Side-chain replacements in a nanobody against a YdhG-like protein

The target was a YdhG-like domain-containing protein from Gammaproteobacteria.

Target sequence: MDFSTSDKVNDFLSDIQSISSEQFDMVIAIRDIFLKANEELVEGIKYDGLVFNVSNILVGGIYTYKEHISIEFSNGANFIDTDSVLEGSGKKRRHLKIYESDDISQKNIAYFVNQAVNN

Starting nanobody, numbered sequentially along the chain: QVQLVESGGGMVQPGGSLRLSCAASGFLFSSYIMSWVRRAPGKGPEWVSTIYRYNGDTSYADSVKGRFTISRDNAKNTLYLQMNSLKPEDTALYYCTASRYPVFGGSTDGYDYWGQGTQVTVSS

Here is the predicted structure of the unmutated complex.
Amino acid sequence: MDFSTSDKVNDFLSDIQSISSEQFDMVIAIRDIFLKANEELVEGIKYDGLVFNVSNILVGGIYTYKEHISIEFSNGANFIDTDSVLEGSGKKRRHLKIYESDDISQKNIAYFVNQAVNN
Amino acid sequence: QVQLVESGGGMVQPGGSLRLSCAASGFLFSSYIMSWVRRAPGKGPEWVSTIYRYNGDTSYADSVKGRFTISRDNAKNTLYLQMNSLKPEDTALYYCTASRYPVFGGSTDGYDYWGQGTQVTVSS
């Protein structure tokens, strides 16, 4: 089943689908949030995560771990984050941890994704 | 059963080189993220390097960057570590590890499989 024009993205998504349907559904939902937020995004694979570039600049990514999914924002330190929900201690990179499907709406992922892909 | 067998360790003088190998069996090698972890005398485990599955991406601890090169041969089910410009502080027992999920932030927790290790000793 082809999800992407990238063979590496298809390999990644197919492997998650075979391991955990719950994680797969969450990854697809988050991927859709990214792709809908900016039509010029290019998806790819980096460090076994699904990553998104705008004009060859990495803006964010989705990483699957055994117990959660991490949404990474390359420049997340500069985001408006009134409730301080973004995690990370680096100069620029921040992330959100997603443990279940309800977290996708409850942690306002679309709000941060729009800041990542349109700034 | 799952086996990770390291080899290629030994004694070498400062500035020398060694190539470590890790022969894997009992699991689908190409589906695993592979790493090297070392344990120096009197110290806890320290992550050294990781090689990823889908893109051949690699990452290295700052202490070894530029001197060590990780690689894998999926056809031979073998992981490698080329170690150049060795220093006394590289003296350690080097473990081959495998994980199905990424191990975050250079952590040494979360590896599914470990080898028994191969000793590297760097001394005059």

Every structure and binding outcome described here came from computation rather than experiment.

The first mutant carried Asp57Glu in the binder's CDR2, where the aspartate had rested against target Tyr47 and hydrogen-bonded to its backbone. With this replacement, the modelled complex appeared more stable than the starting one, and the mutant became the baseline. Glu57 kept both contacts and reached target Lys46, though it also approached the like-charged target Asp48. Its longer reach may have helped, as may new hydrogen bonds from binder Asn55 and Tyr101 to target Lys8 and Gln23, respectively.

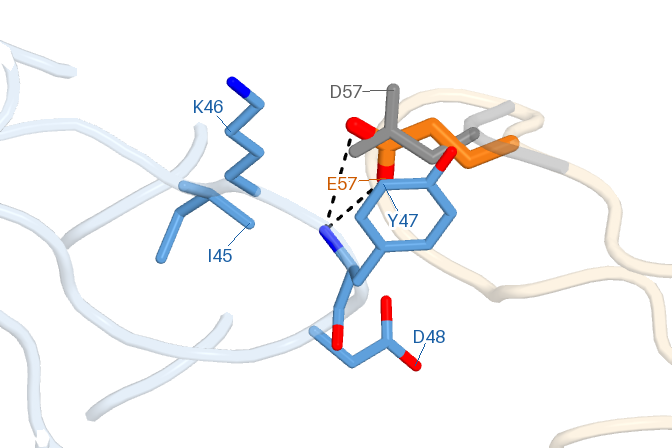
Asp57Glu beside target Lys46, Tyr47 and Asp48, with the old side chain gray, the new one orange and target residues blue. Here and below, any dashes link polar atoms that lie close in one sampled model; only those that persist from model to model count as bonds in the text.

The next mutant combined Asn55Asp, the reversion Glu57Asp and, in CDR3, Pro102Leu. Asn55 had hydrogen-bonded to target Lys8 and the Ile45 backbone, Glu57 had lain along target Lys46 and Tyr47, and Pro102 had touched target Tyr65. Predicted affinity was maintained, and the baseline stood. The aspartates formed salt bridges to target lysines and Leu102 reached target Tyr63, but lost hydrogen bonds to target Ile45 and Gln23 may have offset these gains.

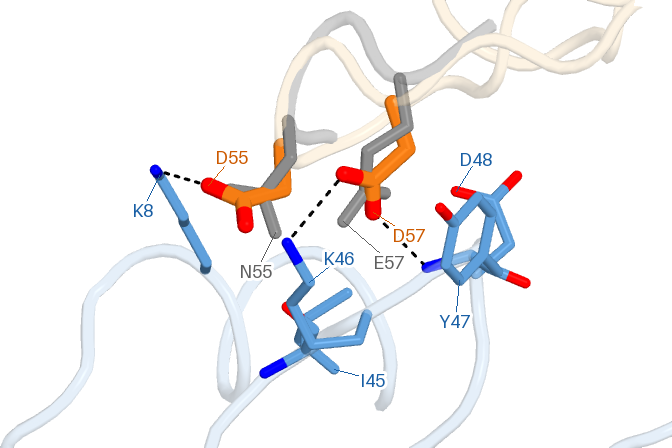
Glu57Asp and Asn55Asp near target Lys8, Ile45, Lys46 and Tyr47.

Tyr101Leu, Pro102Asn and Phe104Pro were then made together in CDR3. Tyr101 had spread across target Ile19, Gln23 and Thr64 through Lys66, while the other two residues had leaned on target Tyr65. The change was predicted to help binding and was carried forward. Leu101 retained only target Ile19, and Pro104 stayed against Tyr65. Asn102 added hydrogen bonds to the target backbone at Tyr47 and Asp48. Anchoring this loop plausibly outweighed the lost packing, although no replacement was tested alone.

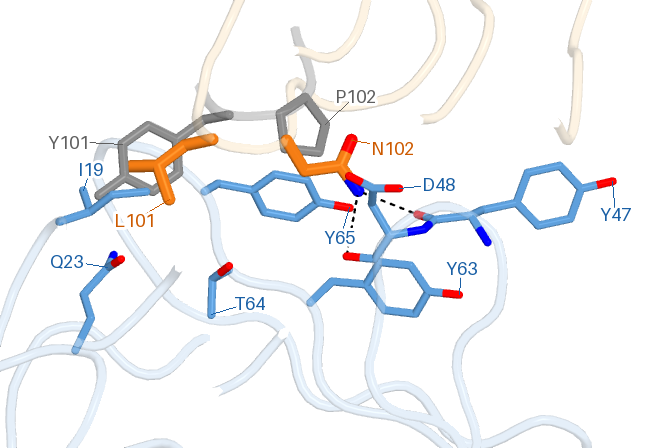
Tyr101Leu and Pro102Asn among target Ile19, Gln23, Tyr47, Asp48 and Tyr65.

Ser99Ala altered a CDR3 residue with no lasting contact with the target. It yielded a binder computed to be equivalent to the baseline and was not kept. Alanine made no lasting contact either, suggesting that the hydroxyl mattered little.

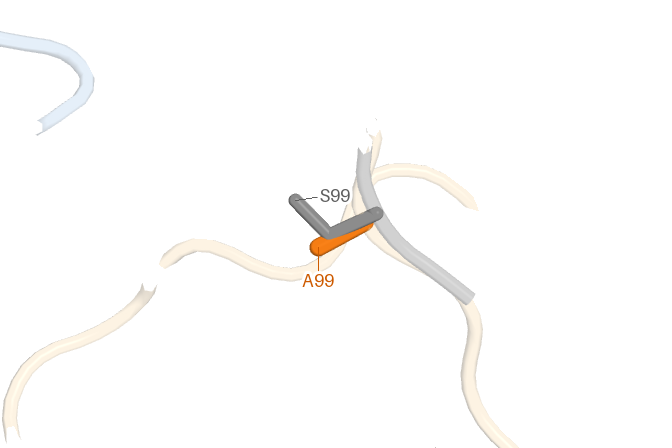
Ser99Ala, with no target residue near enough to draw.

Another mutant joined Asn55Gly, Arg100Asp and Asn102Asp. On the target, Asn55 had contacted Lys8 and Ile45, Arg100 the helical Ser18 and Ile19, and Asn102 the loop backbone and Tyr65. The predicted verdict was a large loss, and the mutant was dropped. It could not be placed reliably on the target, so its contacts were unknown. Repulsion between the new carboxylates and target Asp15 and Asp48 was one possible cause.

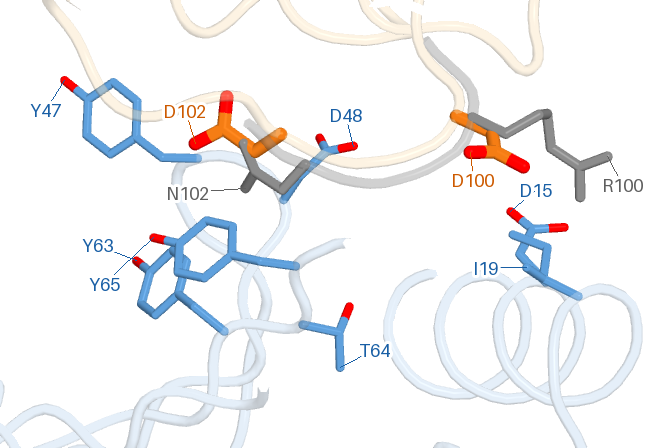
Asn102Asp and Arg100Asp laid onto the earlier pose, near target Asp15, Ile19, Tyr47 and Asp48.

Tyr52Trp in CDR2 was paired with Pro104Ile. Tyr52 had lain against target Tyr47 and Asp48, and Pro104 against target Tyr65. The calculation placed this mutant below the baseline, which was retained. Both positions kept their packing, and Trp52 even added a hydrogen bond to the backbone of target Tyr47. Binder Glu57 came close to target Asp48, but the contacts did not clearly explain the decline.

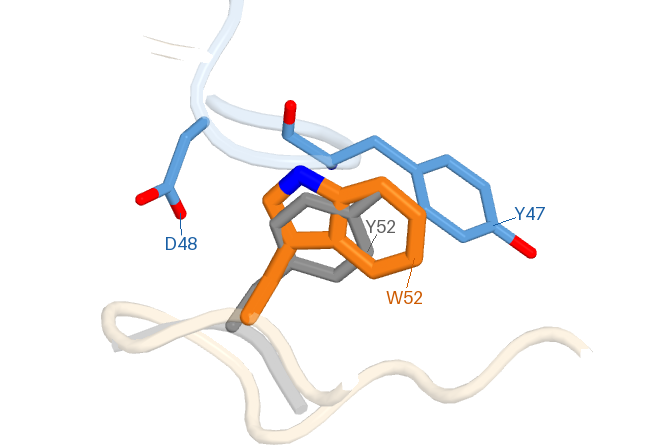
Tyr52Trp beside target Tyr47 and Asp48.

Ile33Leu in CDR1 came with Arg53Lys in CDR2. Both old residues had pressed against target Asp48, with Arg53 also making a salt bridge and a backbone hydrogen bond to it. Carrying the pair, the modelled complex appeared more stable, and it became the baseline. Leu33 only grazed Asp48, while Lys53 kept the backbone bond but paired its charge with target Asp15. Binder Tyr54 and Arg100 also gained contacts with Asp15, so better engagement of that acidic helix was a likely reason.

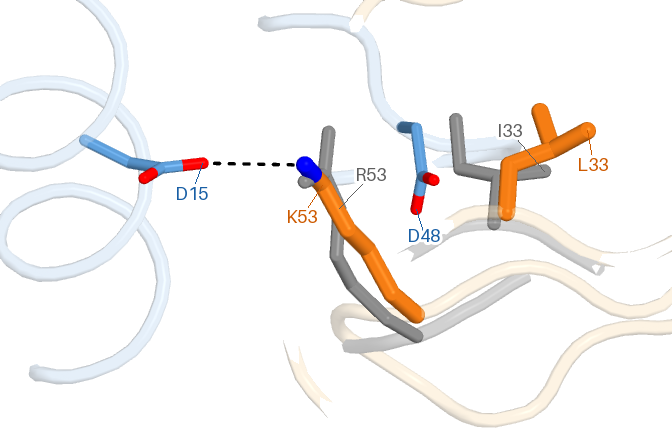
Arg53Lys and Ile33Leu with target Asp15 and Asp48.

Val103Tyr enlarged a CDR3 residue that had merely brushed target Tyr65. It yielded a binder predicted to be looser, and valine was kept. The tyrosine only skimmed target Tyr65 and Lys66, so the ring perhaps added bulk without useful packing.

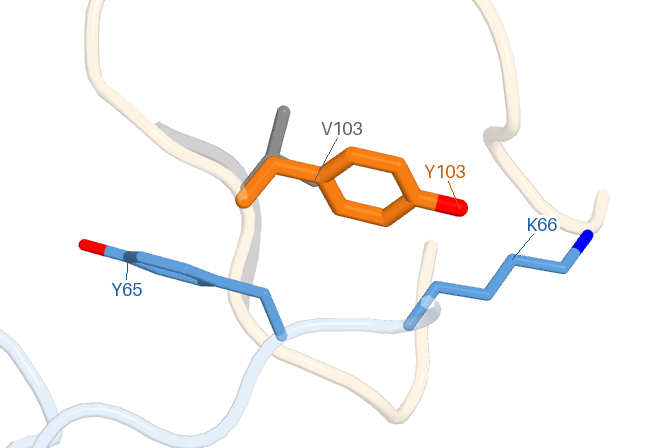
Val103Tyr near target Tyr65 and Lys66.

Tyr52His, Lys53His and Tyr54Asn changed consecutive CDR2 residues. Tyr52 and Lys53 had between them contacted target Tyr47, Asp48 and Asp15. Tyr54 had nestled among target Asp11, Phe12, Asp15, Ile45 and Asp48, hydrogen-bonding to Asp15. Predicted affinity worsened greatly, and the baseline stood. The binder shifted position, and none of the new residues held a steady contact. The replacements had probably removed a central anchor, though their shares of the loss could not be separated.

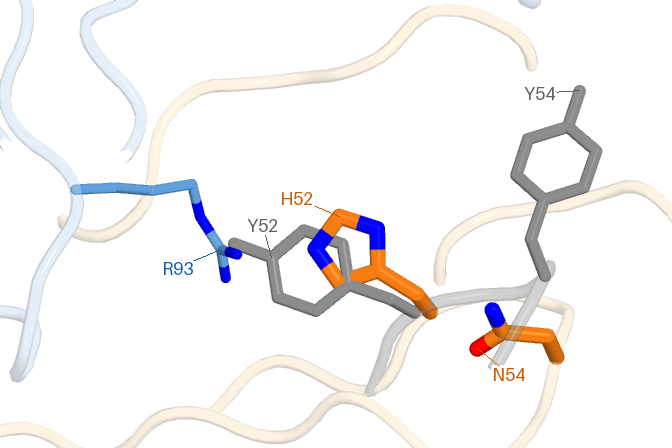
Tyr54Asn and Tyr52His near target Arg93, with the old binder laid onto the new pose.

Tyr52Phe removed only the hydroxyl from the ring lying against target Tyr47 and Asp48. The change was predicted to be neutral for binding, and tyrosine stayed. Phenylalanine made the same contacts, which suggested that the ring did the work.

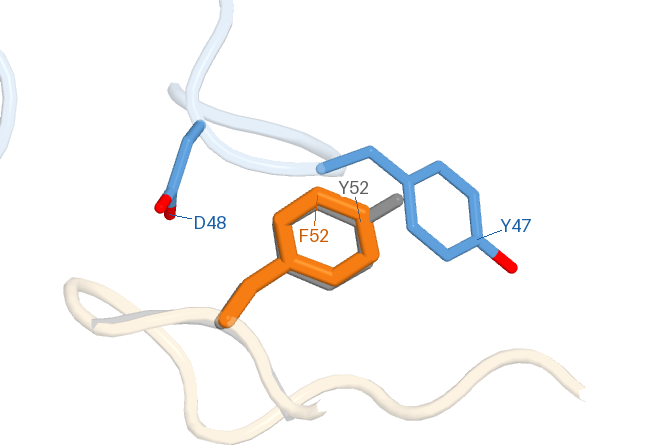
Tyr52Phe beside target Tyr47 and Asp48.

Tyr52Arg, Lys53Glu and Arg100Tyr were tried together. Tyr52 had covered the target's Tyr47–Asp48 loop, Lys53 and Arg100 had both formed salt bridges with target Asp15, and Arg100 had also touched target Ile19. The computed result was a severe loss, and the mutant was set aside. No dependable model of the complex emerged. Removing both positive partners of Asp15 while adding a carboxylate probably suited this acidic surface poorly.

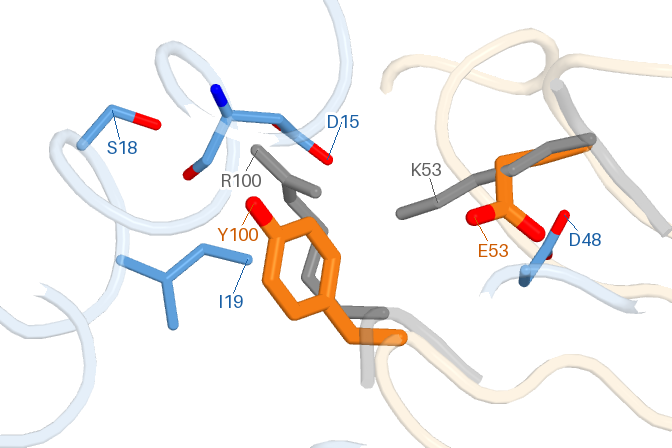
Arg100Tyr and Lys53Glu laid onto the earlier pose, near target Asp15, Ser18, Ile19 and Asp48.

Tyr52Asn put a small amide in place of the ring against target Tyr47 and Asp48. The prediction placed it below the baseline, and it was not adopted. Asn52 touched both residues and hydrogen-bonded to Asp48, while binder Glu57 moved near that same carboxylate. Given the result with phenylalanine, a polar contact seemed a poor substitute for aromatic packing.

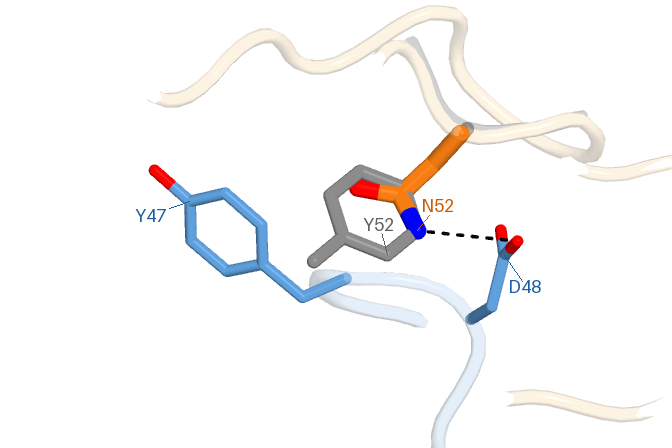
Tyr52Asn beside target Tyr47 and Asp48.

Asn55Asp returned, now with Val103Ile. Asn55 had hydrogen-bonded to the backbone of target Ile45, and Val103 had scarcely met target Tyr65. With these replacements the modelled complex appeared less stable, so the baseline remained. Ile103 stayed marginal, and Asp55 exchanged the backbone bond for a salt bridge with target Lys8. Aspartate lacks the amide's hydrogen-bond donor, which may explain why neither mutant containing Asp55 improved, though both carried other replacements.

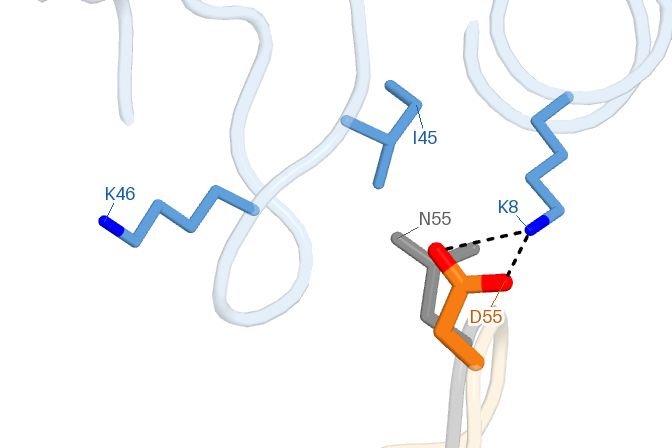
Asn55Asp near target Lys8, Ile45 and Lys46.

Phe29Ile in CDR1 was combined with Ser99Ala and Gly105Arg in CDR3. None of the old residues had touched the target consistently. Predicted affinity improved, and this mutant became the baseline. The new residues made no steady contact either, and binder Arg100 lost its salt bridge to target Asp15, so the contacts did not account for the gain. An indirect effect on loop shape was possible.

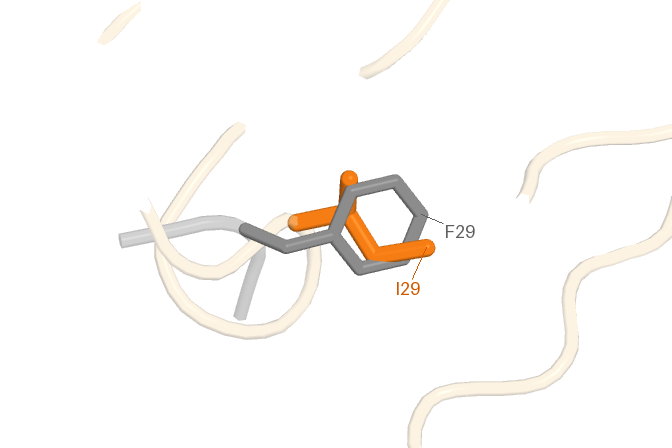
Phe29Ile, with no target residue near enough to draw.

Leu33Phe, Val103Tyr and Asp112Ala followed. Leu33 and Val103 had lightly touched target Asp48 and Tyr65, respectively, while Asp112 in CDR3 had formed a salt bridge with target Lys66. The change was predicted to hurt binding badly and was discarded. Tyr103 now lay against Lys66, but the salt bridge disappeared, as did hydrogen bonds from binder Asn102 to the backbone of target Asp48 and Thr64. These losses probably contributed, although Val103Tyr had already been unfavorable alone.

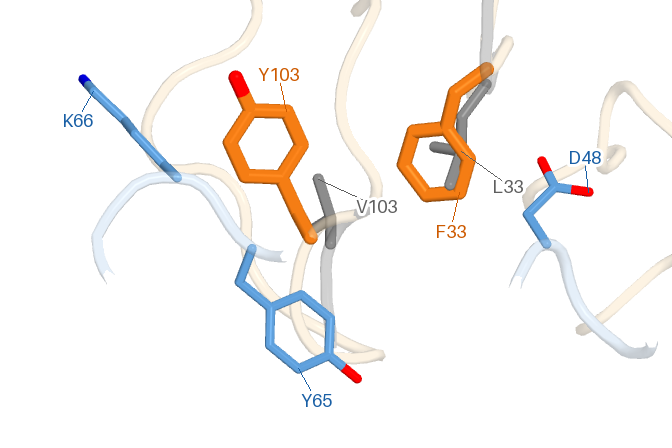
Val103Tyr and Leu33Phe with target Asp48, Tyr65 and Lys66.

The best design, predicted to bind far better than the start, carried Phe29Ile, Ile33Leu, Arg53Lys, Asp57Glu, Ser99Ala, Tyr101Leu, Pro102Asn, Phe104Pro and Gly105Arg. Its interface was modelled with confidence.

Final sequence: QVQLVESGGGMVQPGGSLRLSCAASGFLISSYLMSWVRRAPGKGPEWVSTIYKYNGETSYADSVKGRFTISRDNAKNTLYLQMNSLKPEDTALYYCTAARLNVPRGSTDGYDYWGQGTQVTVSS

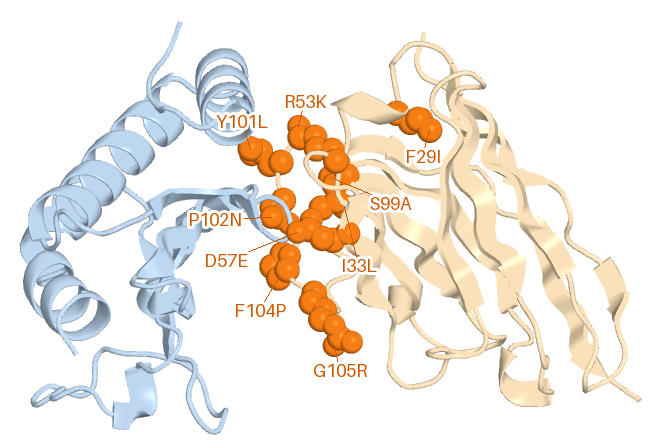
The whole final complex, with the target pale blue, the binder pale orange and side chains that differ from the start as orange spheres.

The predictions favored a binder that held the target's Tyr47–Asp48 loop and the helix around Asp15 together. In CDR2, this meant tyrosine or phenylalanine at 52 against the loop, a positive lysine at 53 facing target Asp15, and tyrosine at 54 between helix and loop. Asparagine at 55 and glutamate at 57 supplied hydrogen bonds to the target backbone. In CDR3, the favored combination placed Arg100 and Leu101 on target Ile19, Asn102 on the loop backbone, Pro104 on target Tyr65 and Asp112 opposite target Lys66.

The predictions disfavored a small amide at binder position 52 and a tyrosine at 103. On the less direct evidence of combined replacements, they also argued against acidic residues at 53, 100 or 102, and against giving up the binder's Tyr54 ring or Asp112 salt bridge.